# Shaping a nanobody against a DUF4279 protein

The target is a DUF4279 domain-containing protein from Bacillales.

Target sequence: MSLASYIGCNVEIPLTDPDSNDVIVFGPCFSDESMLEIVQDYQFQTNYTYEVSTNWGIELVEWQNVKEKKEAKEKLLTLCKIMESYLEDGDYFELFSCWVGDEDKERVGELNLKINHFNIDELCIPERTLVRIEK

Starting nanobody, numbered sequentially along the chain: QVQLVESGGGSVQAGGSLRLSCAASGVTGILAAMGWFRQAPGKQREFVAAIEILPGRTYYADSVKGRFTITRDNAKNTMYLQMDSLKPEDTAVYYCNALIFLNPYDAKTYWGQGTQVTVSS

Co-folded model of the target and the binder:
């Protein structure tokens, strides 16, 4: 069972080189084109959808071990930094993480965040949460 | 206001069993998950078990897999931890935890007061 992460946004982002060792990779990991269309149709309001799982999706929950928590926090902060470079002030992106197969399932929650204005150590983002992140 | 009340702690001999309960009250948002954590004297708080409410998915720390079972009564907002084959190493204060979406801008973790579990060799 694999955790996938997707973003939605209104700007085009170049896919990452398949050989990249970057913390965030824009490109297929667990998904194909039909899964991206499902996520866009069911979860997002924006025009472009990308998988950003890299090797594992972004989830911030208390039951992760120390290594998992550290990696997920680094991924979220890195993703926000990258998206800040693409977005105009007042624009936003959407983040949705789920176990593969749950892309069209009912959300368990929704969160709205402002880039650089959240406490990463107190933040909770379980699976199937739609997160809107504004610049 | 959200309150979590633990019960069922106590003293037991090694190899014995206990069942902890946690009742959540005052929940006005979406209860997304509940769990158990424990802290022994001089140690950091550690994860024991959790259950996600909507899919019913469960998680266990490696140290308790096969011995502890987390369940939930959806009708009562009550979570249980069945602890079997207890060891002296399981001695700790056990805390109930809940993850609640209060509104679209806020997801918070709430903690109970704790209940003592003591396992004698």

Every structure and binding outcome here is a computed prediction, not a measurement.

## 1. Y to L at position 59

The binder's Y59, in CDR2, rests against the target's W63. Swap in leucine and the nanobody ends up a weaker predicted binder. The variant cannot be placed reliably on the target, so the cause is uncertain, though tyrosine's ring may suit the tryptophan better.

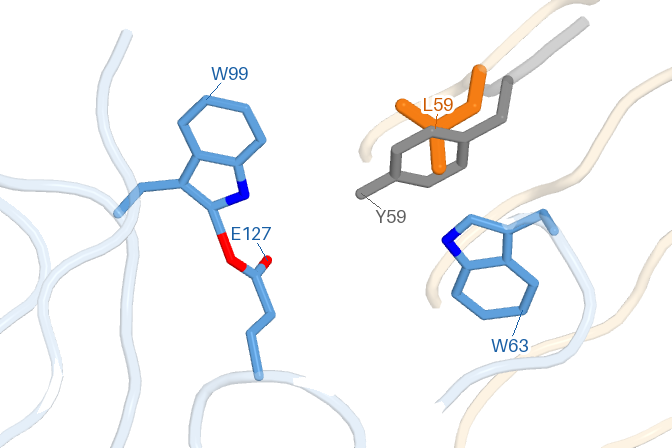
Y to L at position 59, with the old side chain gray, the new one orange and target W63, W99 and E127 blue. These views use one predicted model apiece and draw its polar contacts as dashes; some don't hold up in repeat predictions, and the text doesn't count them.

## 2. A to Y at position 107

In CDR3, A107 sits against the target's L111. Per the model, tyrosine here probably lowers affinity sharply. No dependable pose emerges, but a large ring may be hard to fit where a methyl group sufficed.

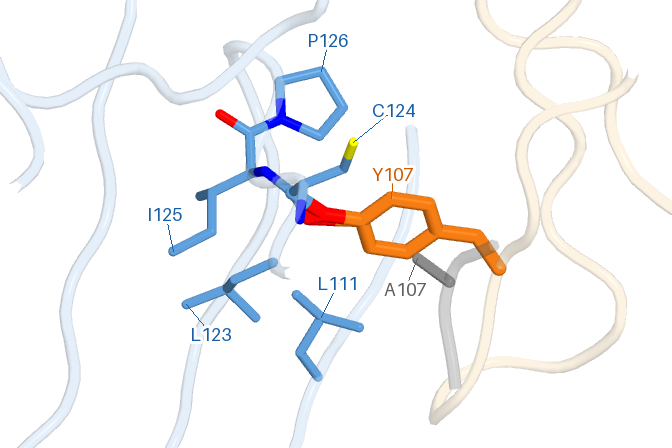
A to Y at position 107, with target L111, C124 and P126.

## 3. P to T at position 104

The backbone of P104, in CDR3, hydrogen bonds to the backbone of the target's N112. Threonine is evaluated for its effect on binding, and the computed call is favorable.

T104 keeps that bond and adds further hydrogen bonds to N112, plausibly because it offers a hydroxyl and a backbone NH, both missing from proline. This variant becomes the working design.

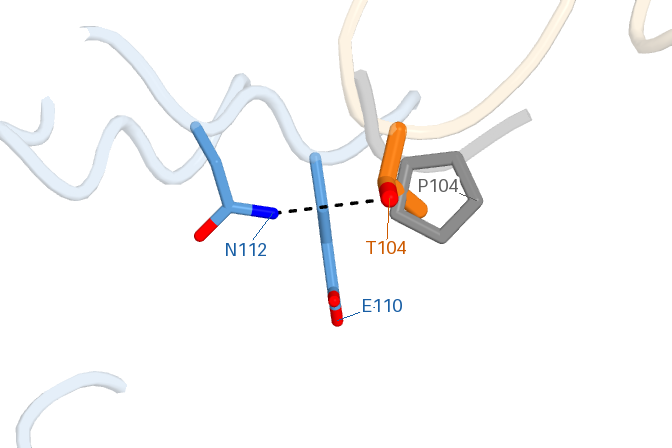
P to T at position 104, with target E110 and N112.

## 4. L to M at position 54

L54, in CDR2, leans on the target's E106 and V108. Summary for methionine: a predicted setback. M54 trades that packing for a backbone hydrogen bond to the target's R128, suggesting that branched leucine fits this surface better. Leucine stays.

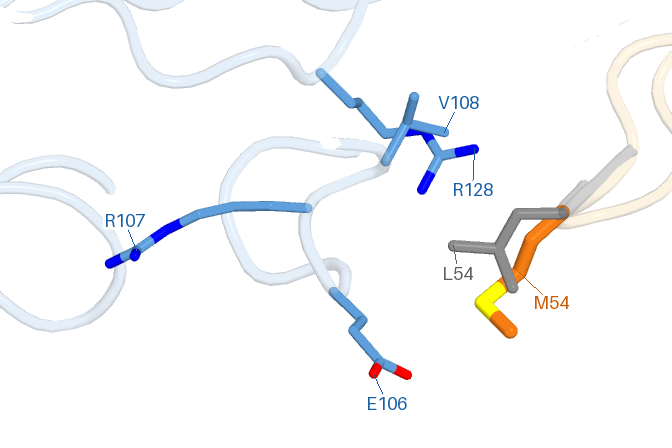
L to M at position 54, with target E106, V108 and R128.

## 5. A to W at position 107

The binder's A107 now just grazes the target's L111, E122 and C124. Swap in tryptophan and predicted binding ends up far weaker. As with tyrosine, the pose is unresolved. Light contact apparently does not mean there is room to fill.

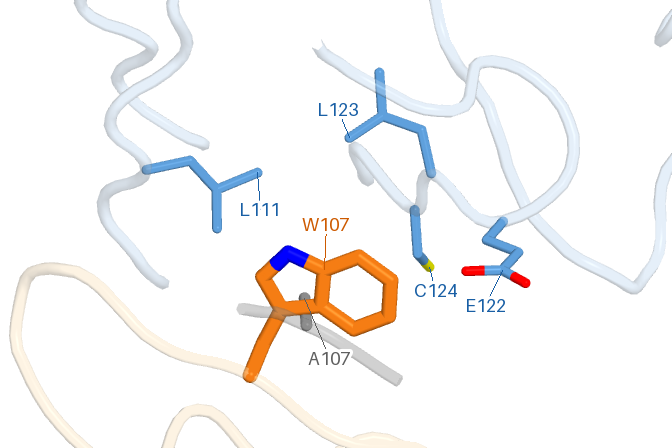
A to W at position 107, with target L111, E122 and C124.

## 6. Y to F at position 59

In the working design, Y59 touches the target's W63 and hydrogen bonds to its E127. Per the model, phenylalanine probably lowers affinity. The ring still meets W63, but the hydrogen bond is gone, which suggests that tyrosine's hydroxyl contributes.

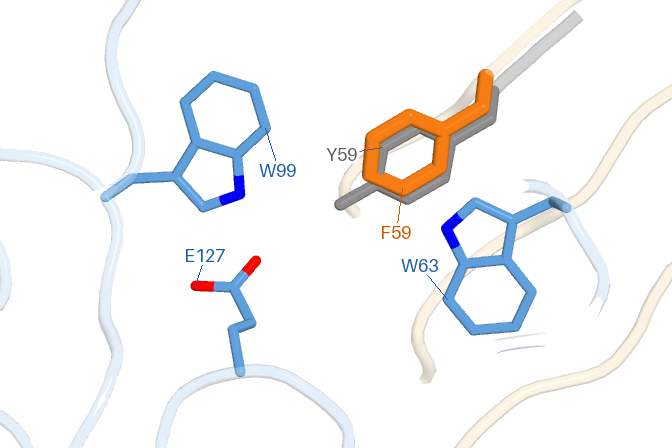
Y to F at position 59, with target W63, W99 and E127.

## 7. T to N at position 109

The binder's T109, in CDR3, lies against the target's E62. With asparagine in its place, the computed call on binding is favorable. N109 touches the same glutamate, so the contacts do not explain the gain. It joins T104 in the working design.

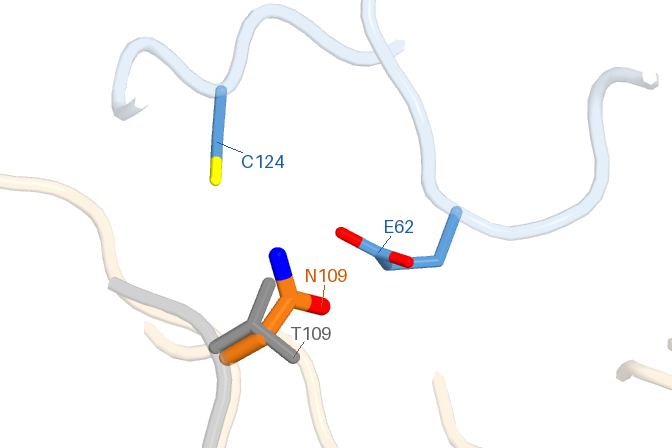
T to N at position 109, with target E62 and C124.

## 8. A to E at position 33

A33, in CDR1, nestles against the target's W63. Summary for glutamate: a large predicted setback.

E33 hydrogen bonds to W63, and among other shifts the binder's R45 gains a salt bridge to the target's E62. However, the new carboxylate sits near the target's E59, and repulsion or crowding probably outweighs those gains.

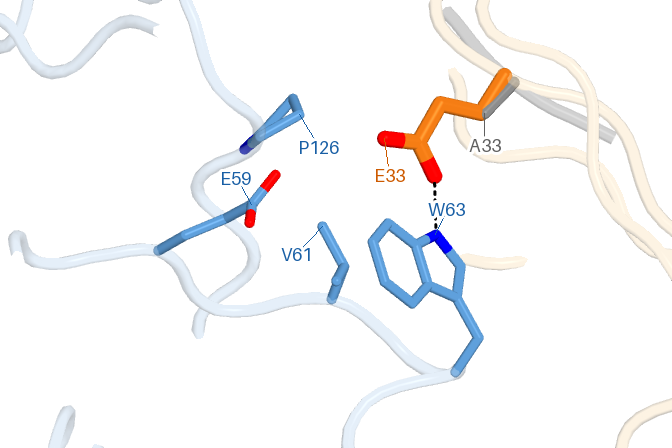
A to E at position 33, with target E59, V61 and W63.

## 9. A to P at position 33

The same alanine, still against the target's W63, is next replaced by proline. Make this swap and the nanobody is expected to bind far more weakly. P33 keeps W63 and also reaches the target's P126, so its contacts offer no clear cause. Proline's rigid backbone may strain CDR1.

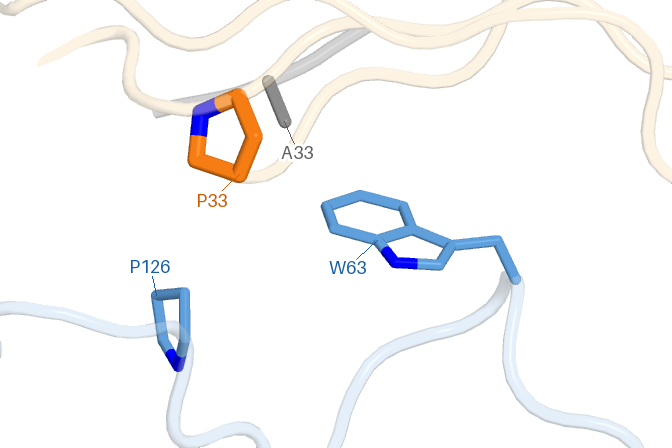
A to P at position 33, with target W63 and P126.

## 10. E to R at position 52

E52, in CDR2, touches the target's W63 and E127, with its negative charge close to target E59 and E127. Per the model, arginine probably lowers affinity a great deal.

R52 forms salt bridges with both glutamates and keeps the packing, so charge pairing cannot explain this. The longer side chain may disturb the loop, as the binder's L54 loses contact with the target's E106.

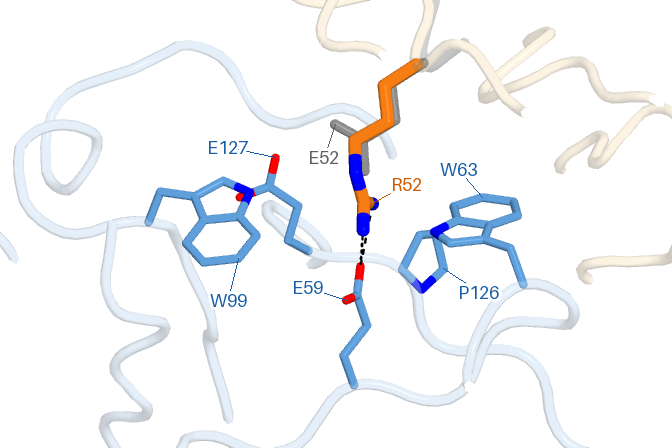
E to R at position 52, with target E59, W63 and E127.

## 11. L to I at position 99

The binder's L99, in CDR3, covers the target's C124 and P126. Isoleucine is evaluated here, and the computed call is strongly unfavorable. I99 meets target V61, W63 and C124 but leaves P126, and CDR2 contacts rearrange. Both side chains are hydrophobic, so shape seems to matter.

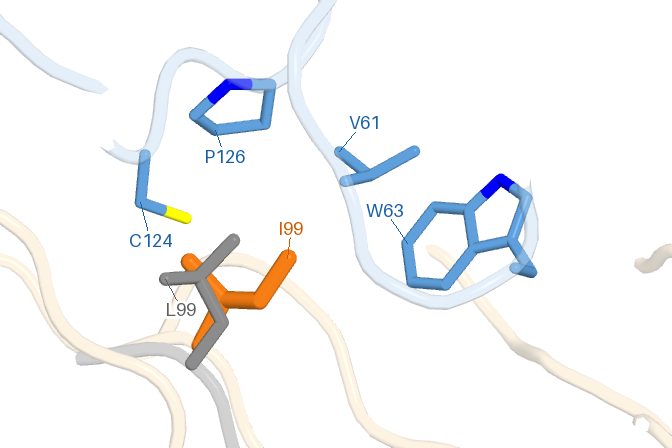
L to I at position 99, with target V61, W63, C124 and P126.

## 12. A to F at position 107

The binder's A107 still only brushes the target's L111, E122 and C124. Summary for phenylalanine: a predicted setback.

F107 spreads across target V108, G109, L111, C124, P126 and T129, while the binder's F101 loses V108, P126 and T129. The two rings appear to compete for one patch.

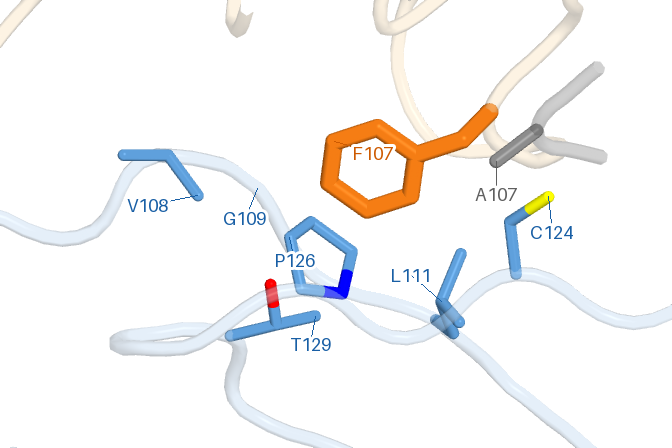
A to F at position 107, with target V108, L111, P126 and T129.

## 13. P to A at position 55

P55, in CDR2, makes glancing contact with the target's R128. Swap in alanine and the nanobody ends up a stronger predicted binder.

A55 hardly reaches R128 either, but its neighbors adjust: L54 picks up target V108 and R57 target M1, while E52 leaves target W63. Removing proline may let the loop settle better. A55 is carried forward with T104 and N109.

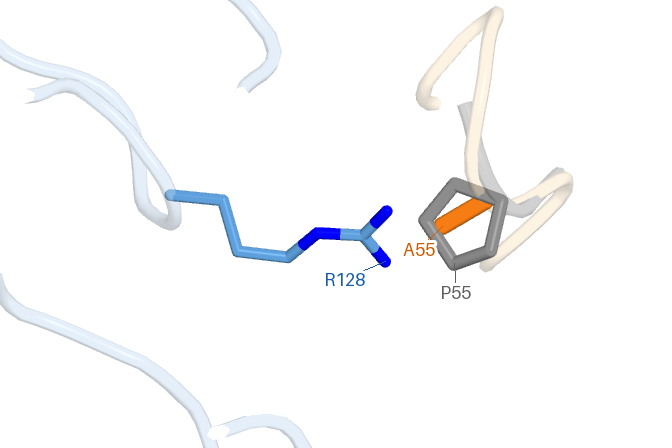
P to A at position 55, with target R128.

## 14. F to H at position 101

F101, in CDR3, lies across the target's V108, G109, L111, P126 and T129. Per the model, histidine probably cuts affinity severely. H101 keeps all those partners and adds a hydrogen bond to T129. The likely cost is burying a more polar ring in a largely nonpolar patch.

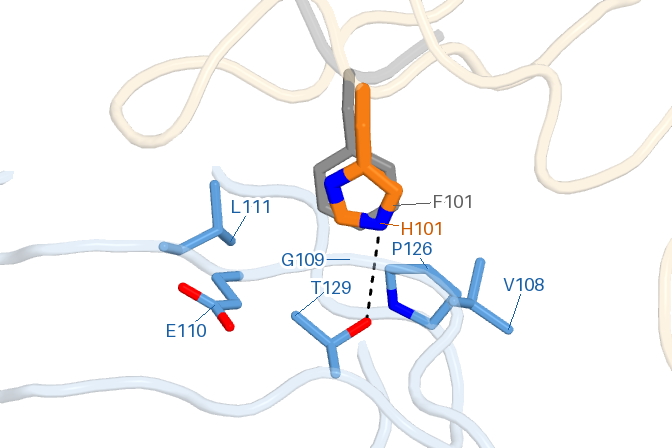
F to H at position 101, with target V108, L111, P126 and T129.

## 15. F to R at position 101

With the binder's F101 back on that patch, arginine is evaluated in its place, and the computed call is strongly unfavorable. There is no trustworthy pose to inspect, but a flexible, charged side chain is probably a poor match for valine, leucine and proline.

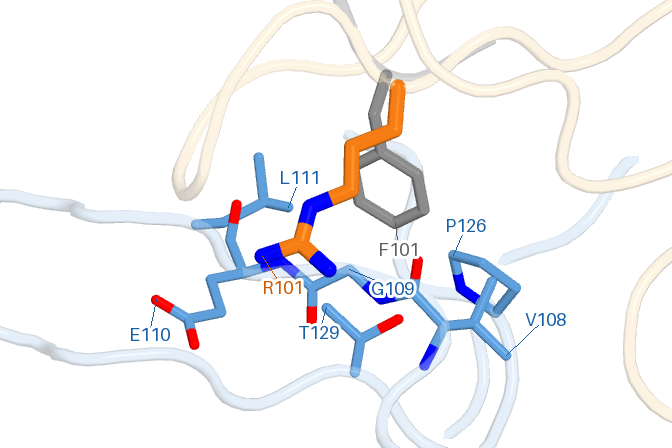
F to R at position 101, laid onto the earlier design's pose, with target V108, L111, P126 and T129.

## 16. L to K at position 54

The binder's L54 rests on the target's E106 and V108. Summary for lysine: a setback in predicted binding. K54 forms a salt bridge with E106 but loses V108. Methionine also gives up that valine, suggesting the nonpolar contact is worth more than either polar substitute.

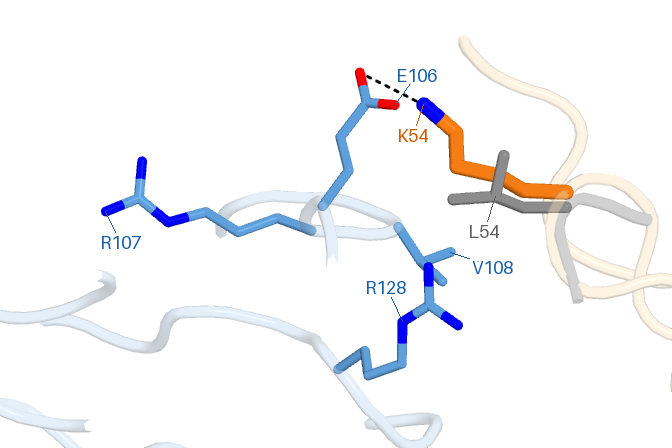
L to K at position 54, with target E106, V108 and R128.

## 17. A to D at position 50

A50, in CDR2, is tucked against the target's W63. Swap in aspartate and modelled binding ends up far weaker.

The pose shifts, leaving D50 without a consistent partner. The binder's A33 and F47 also lose W63, and its F37 moves from target E62 to W63. The pocket around the tryptophan probably cannot accommodate this charge.

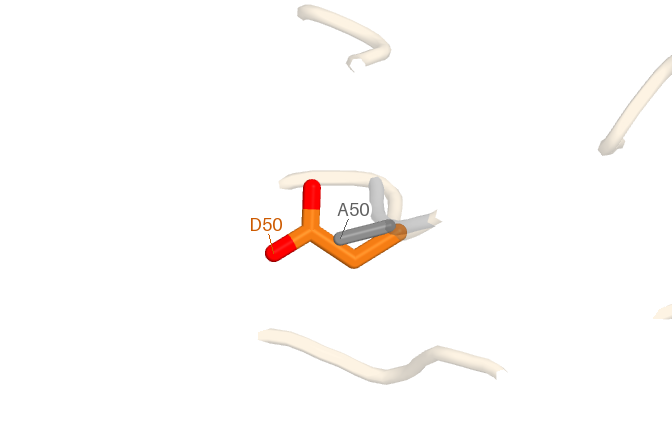
A to D at position 50, with the old binder laid onto the new pose and no target residue near enough to draw.

## 18. L to Q at position 99

The binder's L99 remains against the target's C124 and P126. Per the model, glutamine probably lowers affinity steeply. Q99 touches target W63 and C124 but, like isoleucine, misses P126. That shared loss suggests leucine's fit against the proline matters.

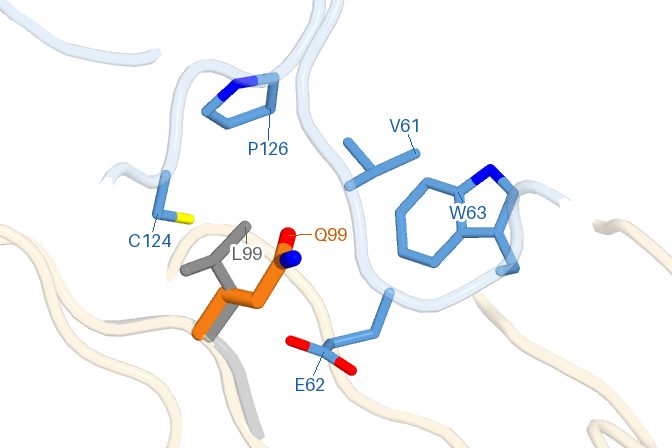
L to Q at position 99, with target W63, C124 and P126.

## The resulting design

The best design combines P to A at position 55, P to T at position 104 and T to N at position 109. It is predicted to bind far better than the starting nanobody, with a confidently modelled interface.

Final sequence: QVQLVESGGGSVQAGGSLRLSCAASGVTGILAAMGWFRQAPGKQREFVAAIEILAGRTYYADSVKGRFTITRDNAKNTMYLQMDSLKPEDTAVYYCNALIFLNTYDAKNYWGQGTQVTVSS

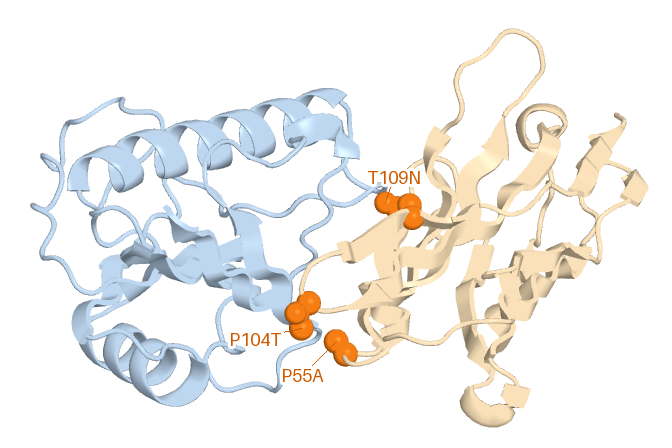
The final complex, with the target pale blue, the binder pale orange and side chains that differ from the start as orange spheres.

## What this target wants

The predictions favor a snug pocket for the target's W63, built from the binder's small A33 and A50 and aromatic F47 and Y59. Tyrosine's hydroxyl seems useful too, and in the final design Y59 hydrogen bonds to the target's W99.

They also favor well-shaped hydrophobic side chains: binder F101 across the patch around target V108, L111 and P126, binder L99 on target C124 and P126, and binder L54 on target E106 and V108. Binder position 107 does best as alanine, probably leaving F101 its space.

Polar residues complete the modelled interface. The binder's T104 hydrogen bonds to target N112, its N109 meets target E62, and its R57, never varied, forms salt bridges with target D102 and E127. Alanine is preferred to proline at binder position 55.

In the binder, the predictions argue against acids at 33 or 50, proline at 33, arginine at 52, aromatic rings at 107 and polar replacements at 54, 99 or 101. Added salt bridges and hydrogen bonds do not appear to make up for disturbed hydrophobic packing.